The target is a glutaredoxin from Chlamydiia: MEEEHQSILVLYHKMSCPFCKKVRDYLKEIKKTIPMKDIDKDPKAKEELLHLGGKSQVPCLFIDGAPLYESDDIIEYLKEKKDILP

The starting antibody Fv, with VH and VL each numbered sequentially: VH: QVQLVQSGAEVKKPGASVKVSCKASGYNFASYRIHWVRQAPGQGLEWMGYINPRFGWKKYAQNFQDRVTMTRDTSISTAYMELSRLRSDDTAVYYCARFPKGGSETEEHYWGQGTTVTVSS VL: DIVMSQSPSSLSASVGDRVTITCKSSQSLSFGDGEIDLLAWYQQKPGKSPKLLIYWASKRASGVPDRFSGSGSGTDFTLTISSLQPEDFATYYCQQSLKGYTFGQGTKLEIK

The predicted pose of the binder on its target:
């Protein structure tokens, strides 16, 4: 049986995106934080997102290096993991 | 190049089930929802639901909640839609699709070629 | 469930005409404190899969000619084709994506 392990999470986002705001607001609501990269403020973050995800679509949650799109799916993931988030 | 290729036409009797497949290529299958939409002859588009292929999470349209099952096999990049207890008014073309929904510049959308399902006595 | 109603169900028009198609939703489609509306427009030709034209009520998808425009907010939305071309004769659908995904019943645009 495989053990549950803690995933490495990075949220790629931008401030003008209402779907991104929905994810950020959820994290504030549950009083948790994860690493975030703003693709408008950090050109390296945009290039990383293009390289790893194939496009600059946000919000994008990288879970152990694999992208997850759709704000509601991202929120569902965060709900399932909230007890182990910092 | 992104492609969604669906299984072939089906003819079924009322009360049977049908399972349509949708094989994805040209992108990371696990990263994007797959939607299912049907269109009865001469009628409009009807959204049936979606699956998140990475985690198997699903959302079904209310009209199909009791009869539809959406699954996937990530090892072959394939999504499936099964509709049970078929009725004659389930005769339609069934599409799999990726719909754009995001706050970015991308509006990419991709549709399978459609699978005709005919339900007749 | 959000109900989407299109008007008219069909219309006939000539090349060069300006046409408008309307879509009404049973609930507001406003998202992000009114920043966007989750309403899309699709074009479908016989025997073909739908093609996205407009998203967020007013944003034109890549490759879509600028004669196509979307407007409206809340519950009332409009697709406008400013000067019809032969390739524009098709069926048009609106779609909401706020709660699930619901299409309007379609508007068939025919050559006069």
């Amino acid at each position: 049986m495989e053990e549950e392990h803690q995933s490495i999470l990075v949220l790629y986002h931008k401030m003008s995106c209402p779907f991104c705001k929905k994810v950020r607001d959820y994290l504030k609501e549950i009083k948790k934080t994860i690493p975030m990269k703003d693709i408008d403020k950090d050109p390296k973050a945009k290039e990383e997102l293009l390289h790893l995800g194939g496009k600059s679509q946000v919000p994008c949650l990288f879970i152990d290096g694999a992208p997850l799109y759709e704000s509601d799916d991202i929120i569902e993931y965060l709900k399932e993991k909230k007890d182990i988030l910092p | 190049q992104v492609q969604l290729v669906q299984s072939g036409a089906e003819v079924k009797k009322p009360g049977a089930s049908v399972k349509v497949s949708c094989k994805a290529s040209g992108y990371n299958f696990a990263s994007y929802r797959i939607h299912w939409v049907r269109q009865a002859p001469g009628q409009g588009l009807e959204w049936m639901g979606y699956i998140n292929p990475r985690f198997g999470w699903k959302k079904y349209a209310q009209n199909f909640q009791d009869r539809v099952t959406m699954t996937r096999d990530t090892s072959i990049s394939t999504a499936y839609m099964e509709l049970s207890r078929l009725r004659s008014d389930d005769t339609a073309v069934y599409y799999c699709a990726r719909f754009p929904k995001g706050g970015s510049e991308t509006e990419e959308h991709y549709w399978g070629q459609g699978t005709t399902v005919t339900v007749s006595s | 469930d959000i109900v989407m109603s299109q008007s008219p169900s069909s219309l006939s028009a000539s090349v060069g005409d300006r046409v408008t198609i309307t879509c009404k939703s049973s609930q507001s489609l406003s998202f992000g404190d009114g920043e966007i509306d989750l309403l899309a427009w699709y074009q479908q030709k016989p025997g073909k899969s739908p093609k996205l034209l407009i998203y967020w009520a007013s944003k034109r998808a890549s490759g879509v000619p600028d004669r196509f425009s979307g407007s409206g907010s809340g519950t009332d939305f409009t697709l406008t084709i400013s000067s019809l071309q032969p390739e524009d004769f098709a069926t048009y659908y609106c779609q909401q994506s706020l709660k699930g995904y619901t299409f309007g019943q379609g508007t068939k645009l025919e050559i006069k």

None of these binders has been made or tested, so all structures and binding effects are computed predictions.

## Step 1: VL G32F + I36Q

VL Gly32 grazes the target's Pro18, while VL Ile36 rests against Pro18 and Phe19. With phenylalanine and glutamine in their places, the design is predicted to bind far more weakly, and the starting Fv stays the baseline. The new ring reaches target Lys21 and Lys22, but the glutamine keeps only Pro18. Losing hydrophobic cover on Phe19 may contribute, though either change could be responsible.

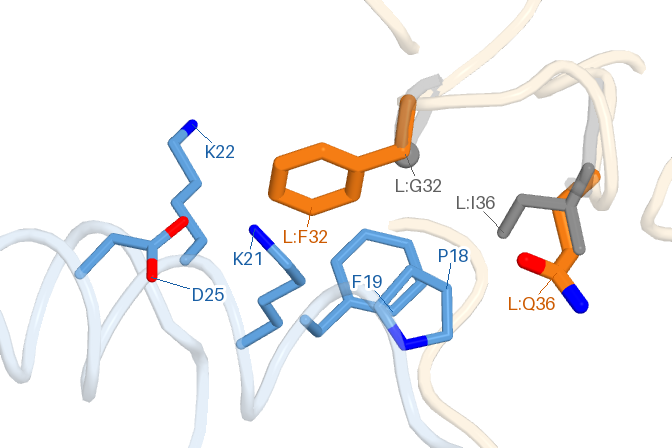
VL G32F + I36Q near Pro18, Phe19, Lys21 and Lys22, with old side chains gray, new ones orange and target residues blue. Throughout, dashed lines are the polar contacts of just the one model drawn; some don't hold up in repeat predictions, and the text doesn't count them.

## Step 2: VH A30T + G103Y

VH Ala30 has no lasting contact, and VH Gly103 only brushes target Cys17, Phe19 and Val58. This pair is predicted to bind more tightly and becomes the baseline. VH Tyr103 lies against target Lys14, Cys17 and Val58, and its backbone hydrogen-bonds to Val58's. Since the threonine finds no partner, filling the space beside Cys17 is the likelier explanation.

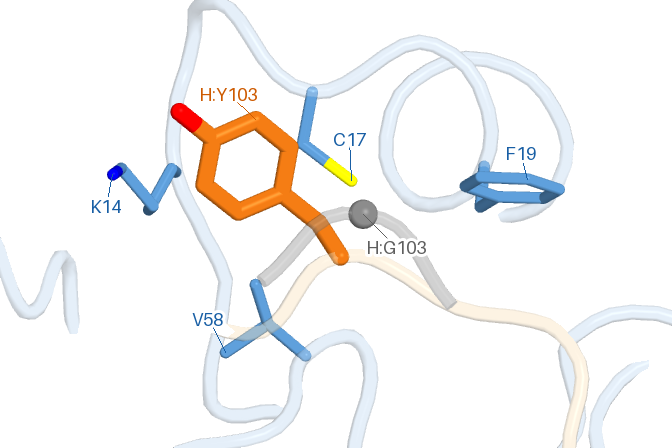
VH G103Y among target Lys14, Cys17, Phe19 and Val58.

## Step 3: VH F55W + P100H

VH Phe55 sits on target Leu68 and Tyr77, and VH Pro100 skims Lys55, Gln57 and Glu70. Enlarging both gives a design predicted to bind more weakly, so neither change stays. The tryptophan adds target Ile63, and the histidine hydrogen-bonds to Gln57. These added contacts don't explain the loss.

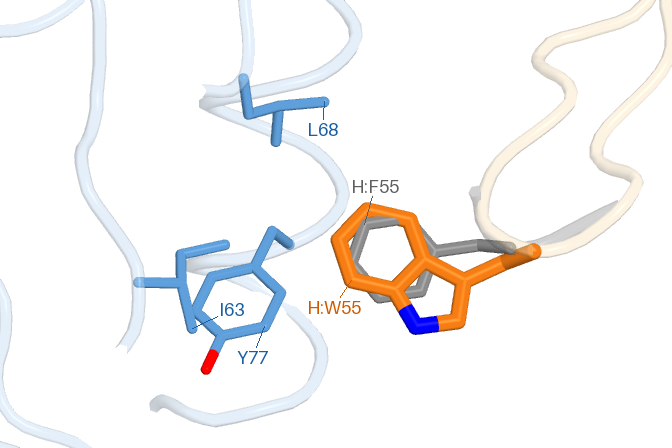
VH F55W beside target Ile63, Leu68 and Tyr77.

## Step 4: VH N52R + R54L

VH Asn52 hydrogen-bonds to target Asp73, while VH Arg54 leans on Ile63 and bonds to the backbones of Ile63 and Ala66. The variant is predicted to bind much more weakly and is dropped. VH Arg52 forms a salt bridge with Asp73, but VH Arg33 loses its own with target Glu70. The leucine touches target Leu68 and cannot replace the hydrogen bonds. Together, the changes probably disrupt a polar network.

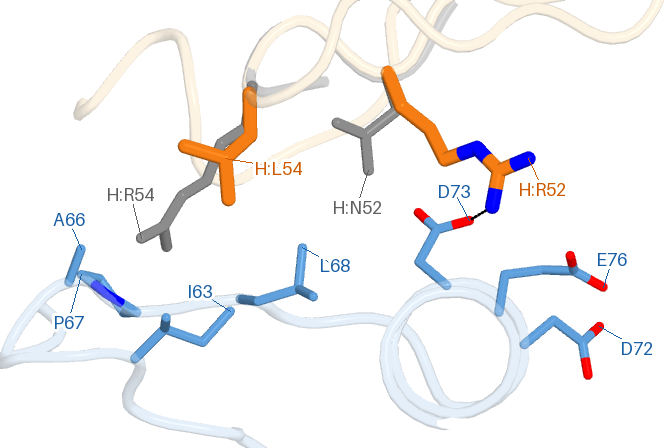
VH N52R + R54L near target Ile63, Ala66, Leu68 and Asp73.

## Step 5: VH E107L

VH Glu107 has no stable partner on the target. With leucine there, the Fv is predicted to bind about as tightly, and the baseline stands. The leucine finds no partner either, which likely explains why the charge matters so little.

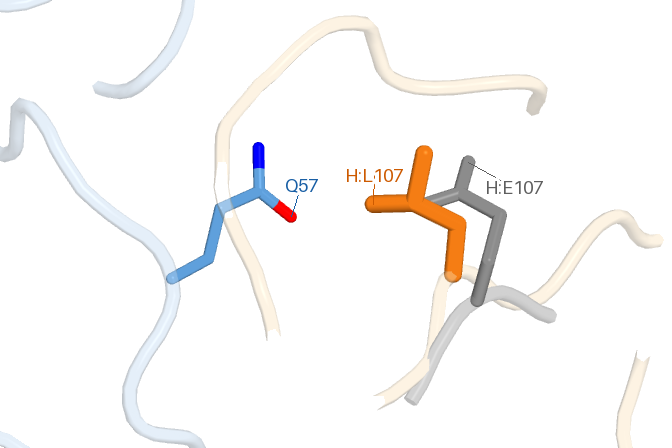
VH E107L with target Gln57.

## Step 6: VH F55V + VL E35M

VH Phe55 covers target Leu68 and Tyr77, whereas VL Glu35 hardly reaches Ser16 and Pro18. Predicted to bind more weakly, this combination is set aside. The methionine settles against Pro18, but the valine loses both of the ring's contacts. It is probably too short for this hydrophobic patch.

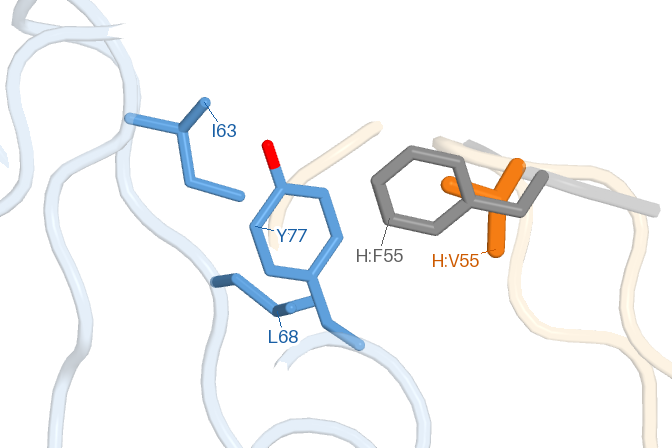
VH F55V facing target Ile63, Leu68 and Tyr77.

## Step 7: VH N28I + E105L

VH Asn28 lightly touches target Pro67, and VH Glu105 forms a salt bridge with target Lys46. Predicted binding is essentially unchanged, so the baseline holds. The isoleucine nestles against Pro67, while the leucine gives up the salt bridge. A gain and a loss may cancel, or both may be minor.

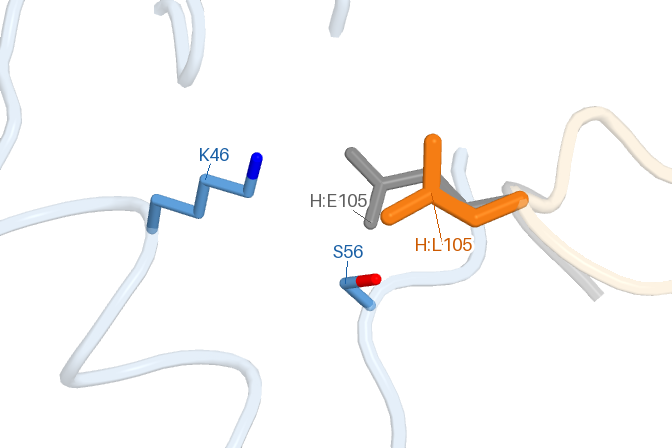
VH E105L near target Lys46 and Ser56.

## Step 8: VH G102I + Y103I

VH Gly102 grazes target Phe19, Gln57 and Val58, and VH Tyr103 contacts Lys14, Cys17 and Val58. The design with two isoleucines is predicted to bind more weakly and is not kept. VH Ile102 meets Gln57, while VH Ile103 contacts Cys17 and Phe19 and retains the backbone bond to Val58. Lost packing on Lys14 and Val58 could matter, as could losing glycine's flexibility.

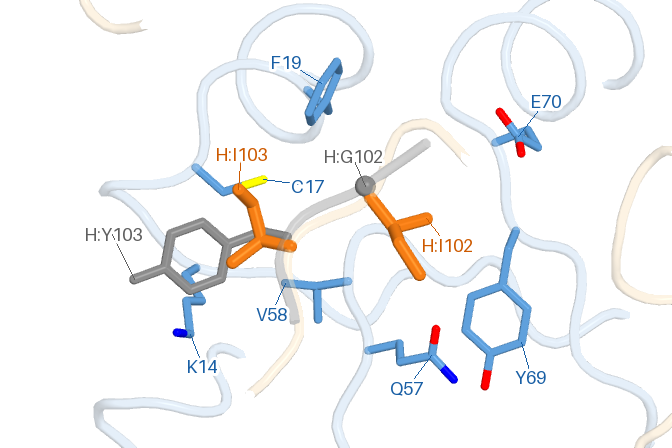
VH G102I + Y103I among target Lys14, Cys17, Phe19, Gln57 and Val58.

## Step 9: VH N52Q

VH Asn52, hydrogen-bonded to target Asp73, grows by one methylene. The result is predicted to bind more tightly and becomes the new baseline. Glutamine loses that bond and only skims the target. However, VH Arg33 now packs against Asp73, and VH Ser31 gains a backbone hydrogen bond with target Tyr69. The benefit seems indirect, perhaps from letting neighbors settle.

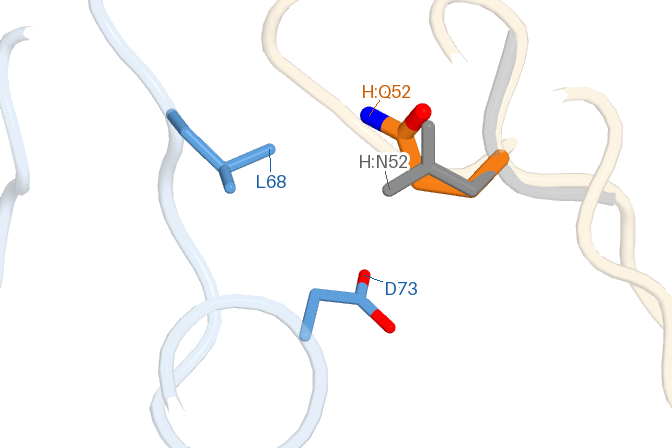
VH N52Q beside target Leu68 and Asp73.

## Step 10: VH R98Q + P100E

VH Arg98 sits near the similarly positive target Lys55, and VH Pro100 now rests on Gln57. Replacing both leaves predicted binding about level, and the baseline stays. Glutamine removes the like-charge pairing, but the glutamate lands against target Glu70. One repulsion may simply replace another.

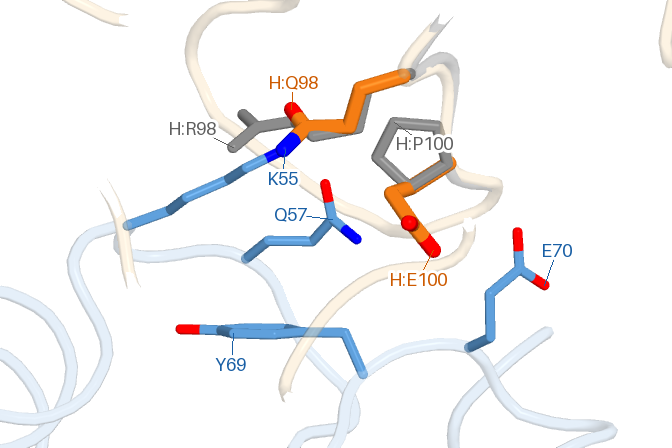
VH R98Q + P100E near target Lys55, Gln57 and Glu70.

## Step 11: VH R54M + E107L

In this baseline, VH Arg54 leans on target Ile63, and VH Glu107 still lacks a partner. The pair is predicted to bind about as tightly as before and is not adopted. Methionine shifts to target Leu68, and leucine just brushes Gln57. Exchanging one hydrophobic contact for another is plausibly an even trade.

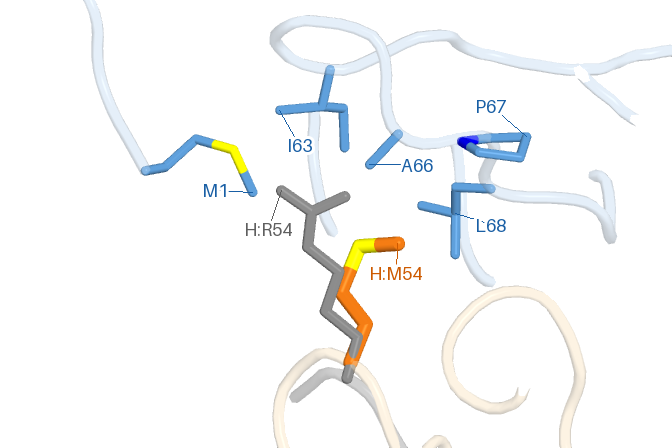
VH R54M near target Ile63, Ala66, Pro67 and Leu68.

## Step 12: VH E107L

VH Glu107, without a steady contact, becomes leucine on its own, this time with VH Gln52 present. Again predicted binding hardly moves, and glutamate stays. The leucine only grazes target Gln57. VH Pro100 loses its contact with Gln57, and VH Lys101 and VL Trp56 lose theirs with target Phe19, suggesting these particular contacts add little.

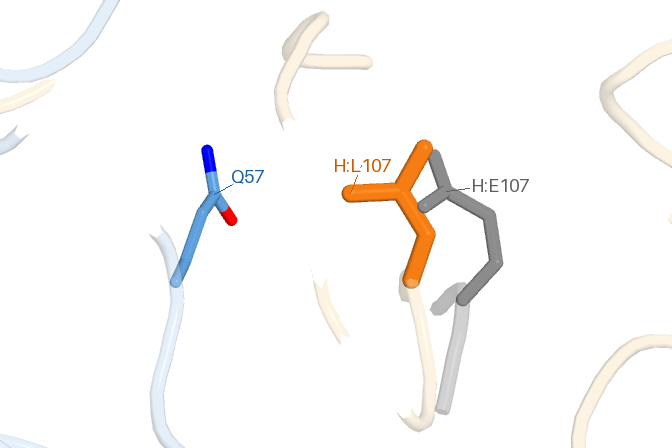
VH E107L shown with target Gln57.

## Step 13: VH N28I + P100D

VH Asn28 skims target Pro67, and VH Pro100 lies against Gln57. With isoleucine and aspartate, the Fv is predicted to bind more tightly, and both changes enter the baseline. VH Ile28 packs against Pro67, and VH Asp100 forms a salt bridge with target Lys55. Aspartate may suit a spot where the longer glutamate runs into target Glu70, although neither change is tried alone.

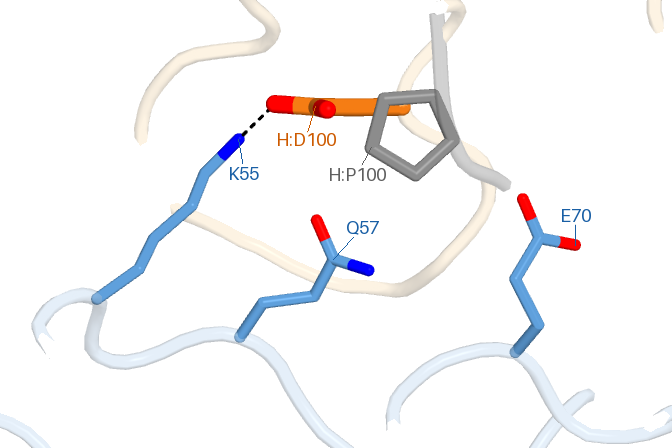
VH P100D among target Lys55, Gln57 and Glu70.

## Step 14: VH R33K + Y103I

VH Arg33 forms salt bridges with target Glu70 and Asp73, while VH Tyr103 now touches Lys14, Cys17 and Pro18. This variant is predicted to bind much as the baseline does and is not carried forward. Lysine keeps both bridges and adds target Asp72. Isoleucine retains tyrosine's contacts, including the backbone bond, and adds target Phe19. Both positions appear to tolerate substitutes, which hints that VH G102I was the problem in step 8.

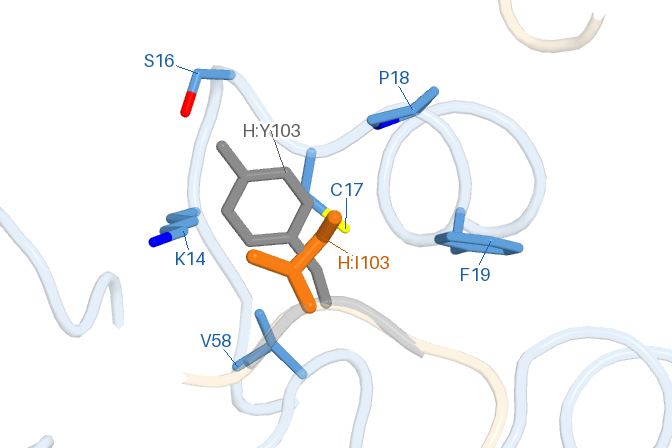
VH Y103I beside target Lys14, Cys17, Pro18, Phe19 and Val58.

## Step 15: VH S104G + VL E35N

VH Ser104 contacts target Gln57, and VL Glu35 brushes Ser16 and Pro18. The prediction shows no real change in binding, so the baseline remains. Both new residues have little or no contact, while VH Lys101 gains a backbone hydrogen bond to target Glu70. Neither original side chain seems essential.

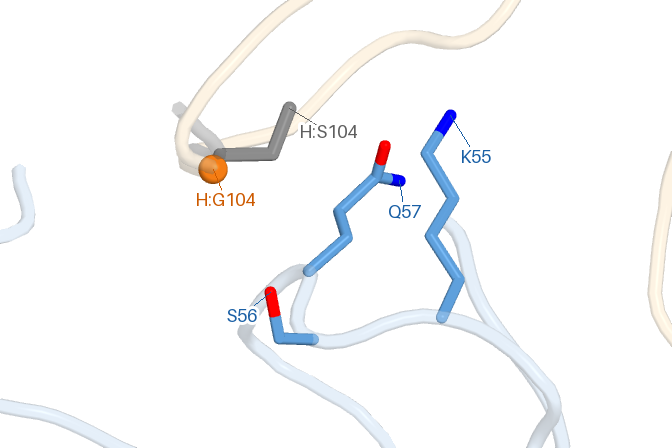
VH S104G near target Lys55, Ser56 and Gln57.

## The final design

The best design comes from step 13 and carries VH N28I + A30T + N52Q + P100D + G103Y. It is predicted to bind far more tightly than the starting Fv, with a confidently modelled interface.

Its sequence: VH: QVQLVQSGAEVKKPGASVKVSCKASGYIFTSYRIHWVRQAPGQGLEWMGYIQPRFGWKKYAQNFQDRVTMTRDTSISTAYMELSRLRSDDTAVYYCARFDKGYSETEEHYWGQGTTVTVSS VL: DIVMSQSPSSLSASVGDRVTITCKSSQSLSFGDGEIDLLAWYQQKPGKSPKLLIYWASKRASGVPDRFSGSGSGTDFTLTISSLQPEDFATYYCQQSLKGYTFGQGTKLEIK

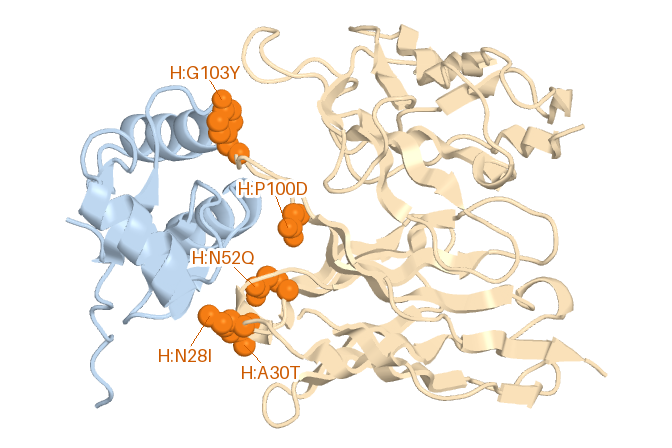
The final complex, with the target pale blue, the binder pale orange and side chains that differ from the start as orange spheres.

## What this target wants

The predictions favor hydrophobic cover on two target patches. Around Cys17, Pro18 and Phe19, that means VL Phe31, Ile36 and Leu38, plus a bulky residue at VH 103, tyrosine or possibly isoleucine, whose backbone bonds to target Val58. Across the target's Ile63, Leu68 and Tyr77, it means VH Phe55, flanked by VH Trp57. Nearby, VH Ile28 and Ser31 engage target Pro67.

They also favor well-placed charges: a positive side chain at VH 33 for target Glu70 and Asp73, and a short acidic one at VH 100 for target Lys55. Glutamine is preferred at VH 52 despite little direct contact, while leucine at VH 107 brings no gain.

The changes to avoid come from pairs, so individual blame is uncertain. Predicted binding falls most with VL G32F + I36Q and VH N52R + R54L. It also drops in designs with valine or tryptophan at VH 55, histidine at VH 100, or isoleucine in place of VH Gly102.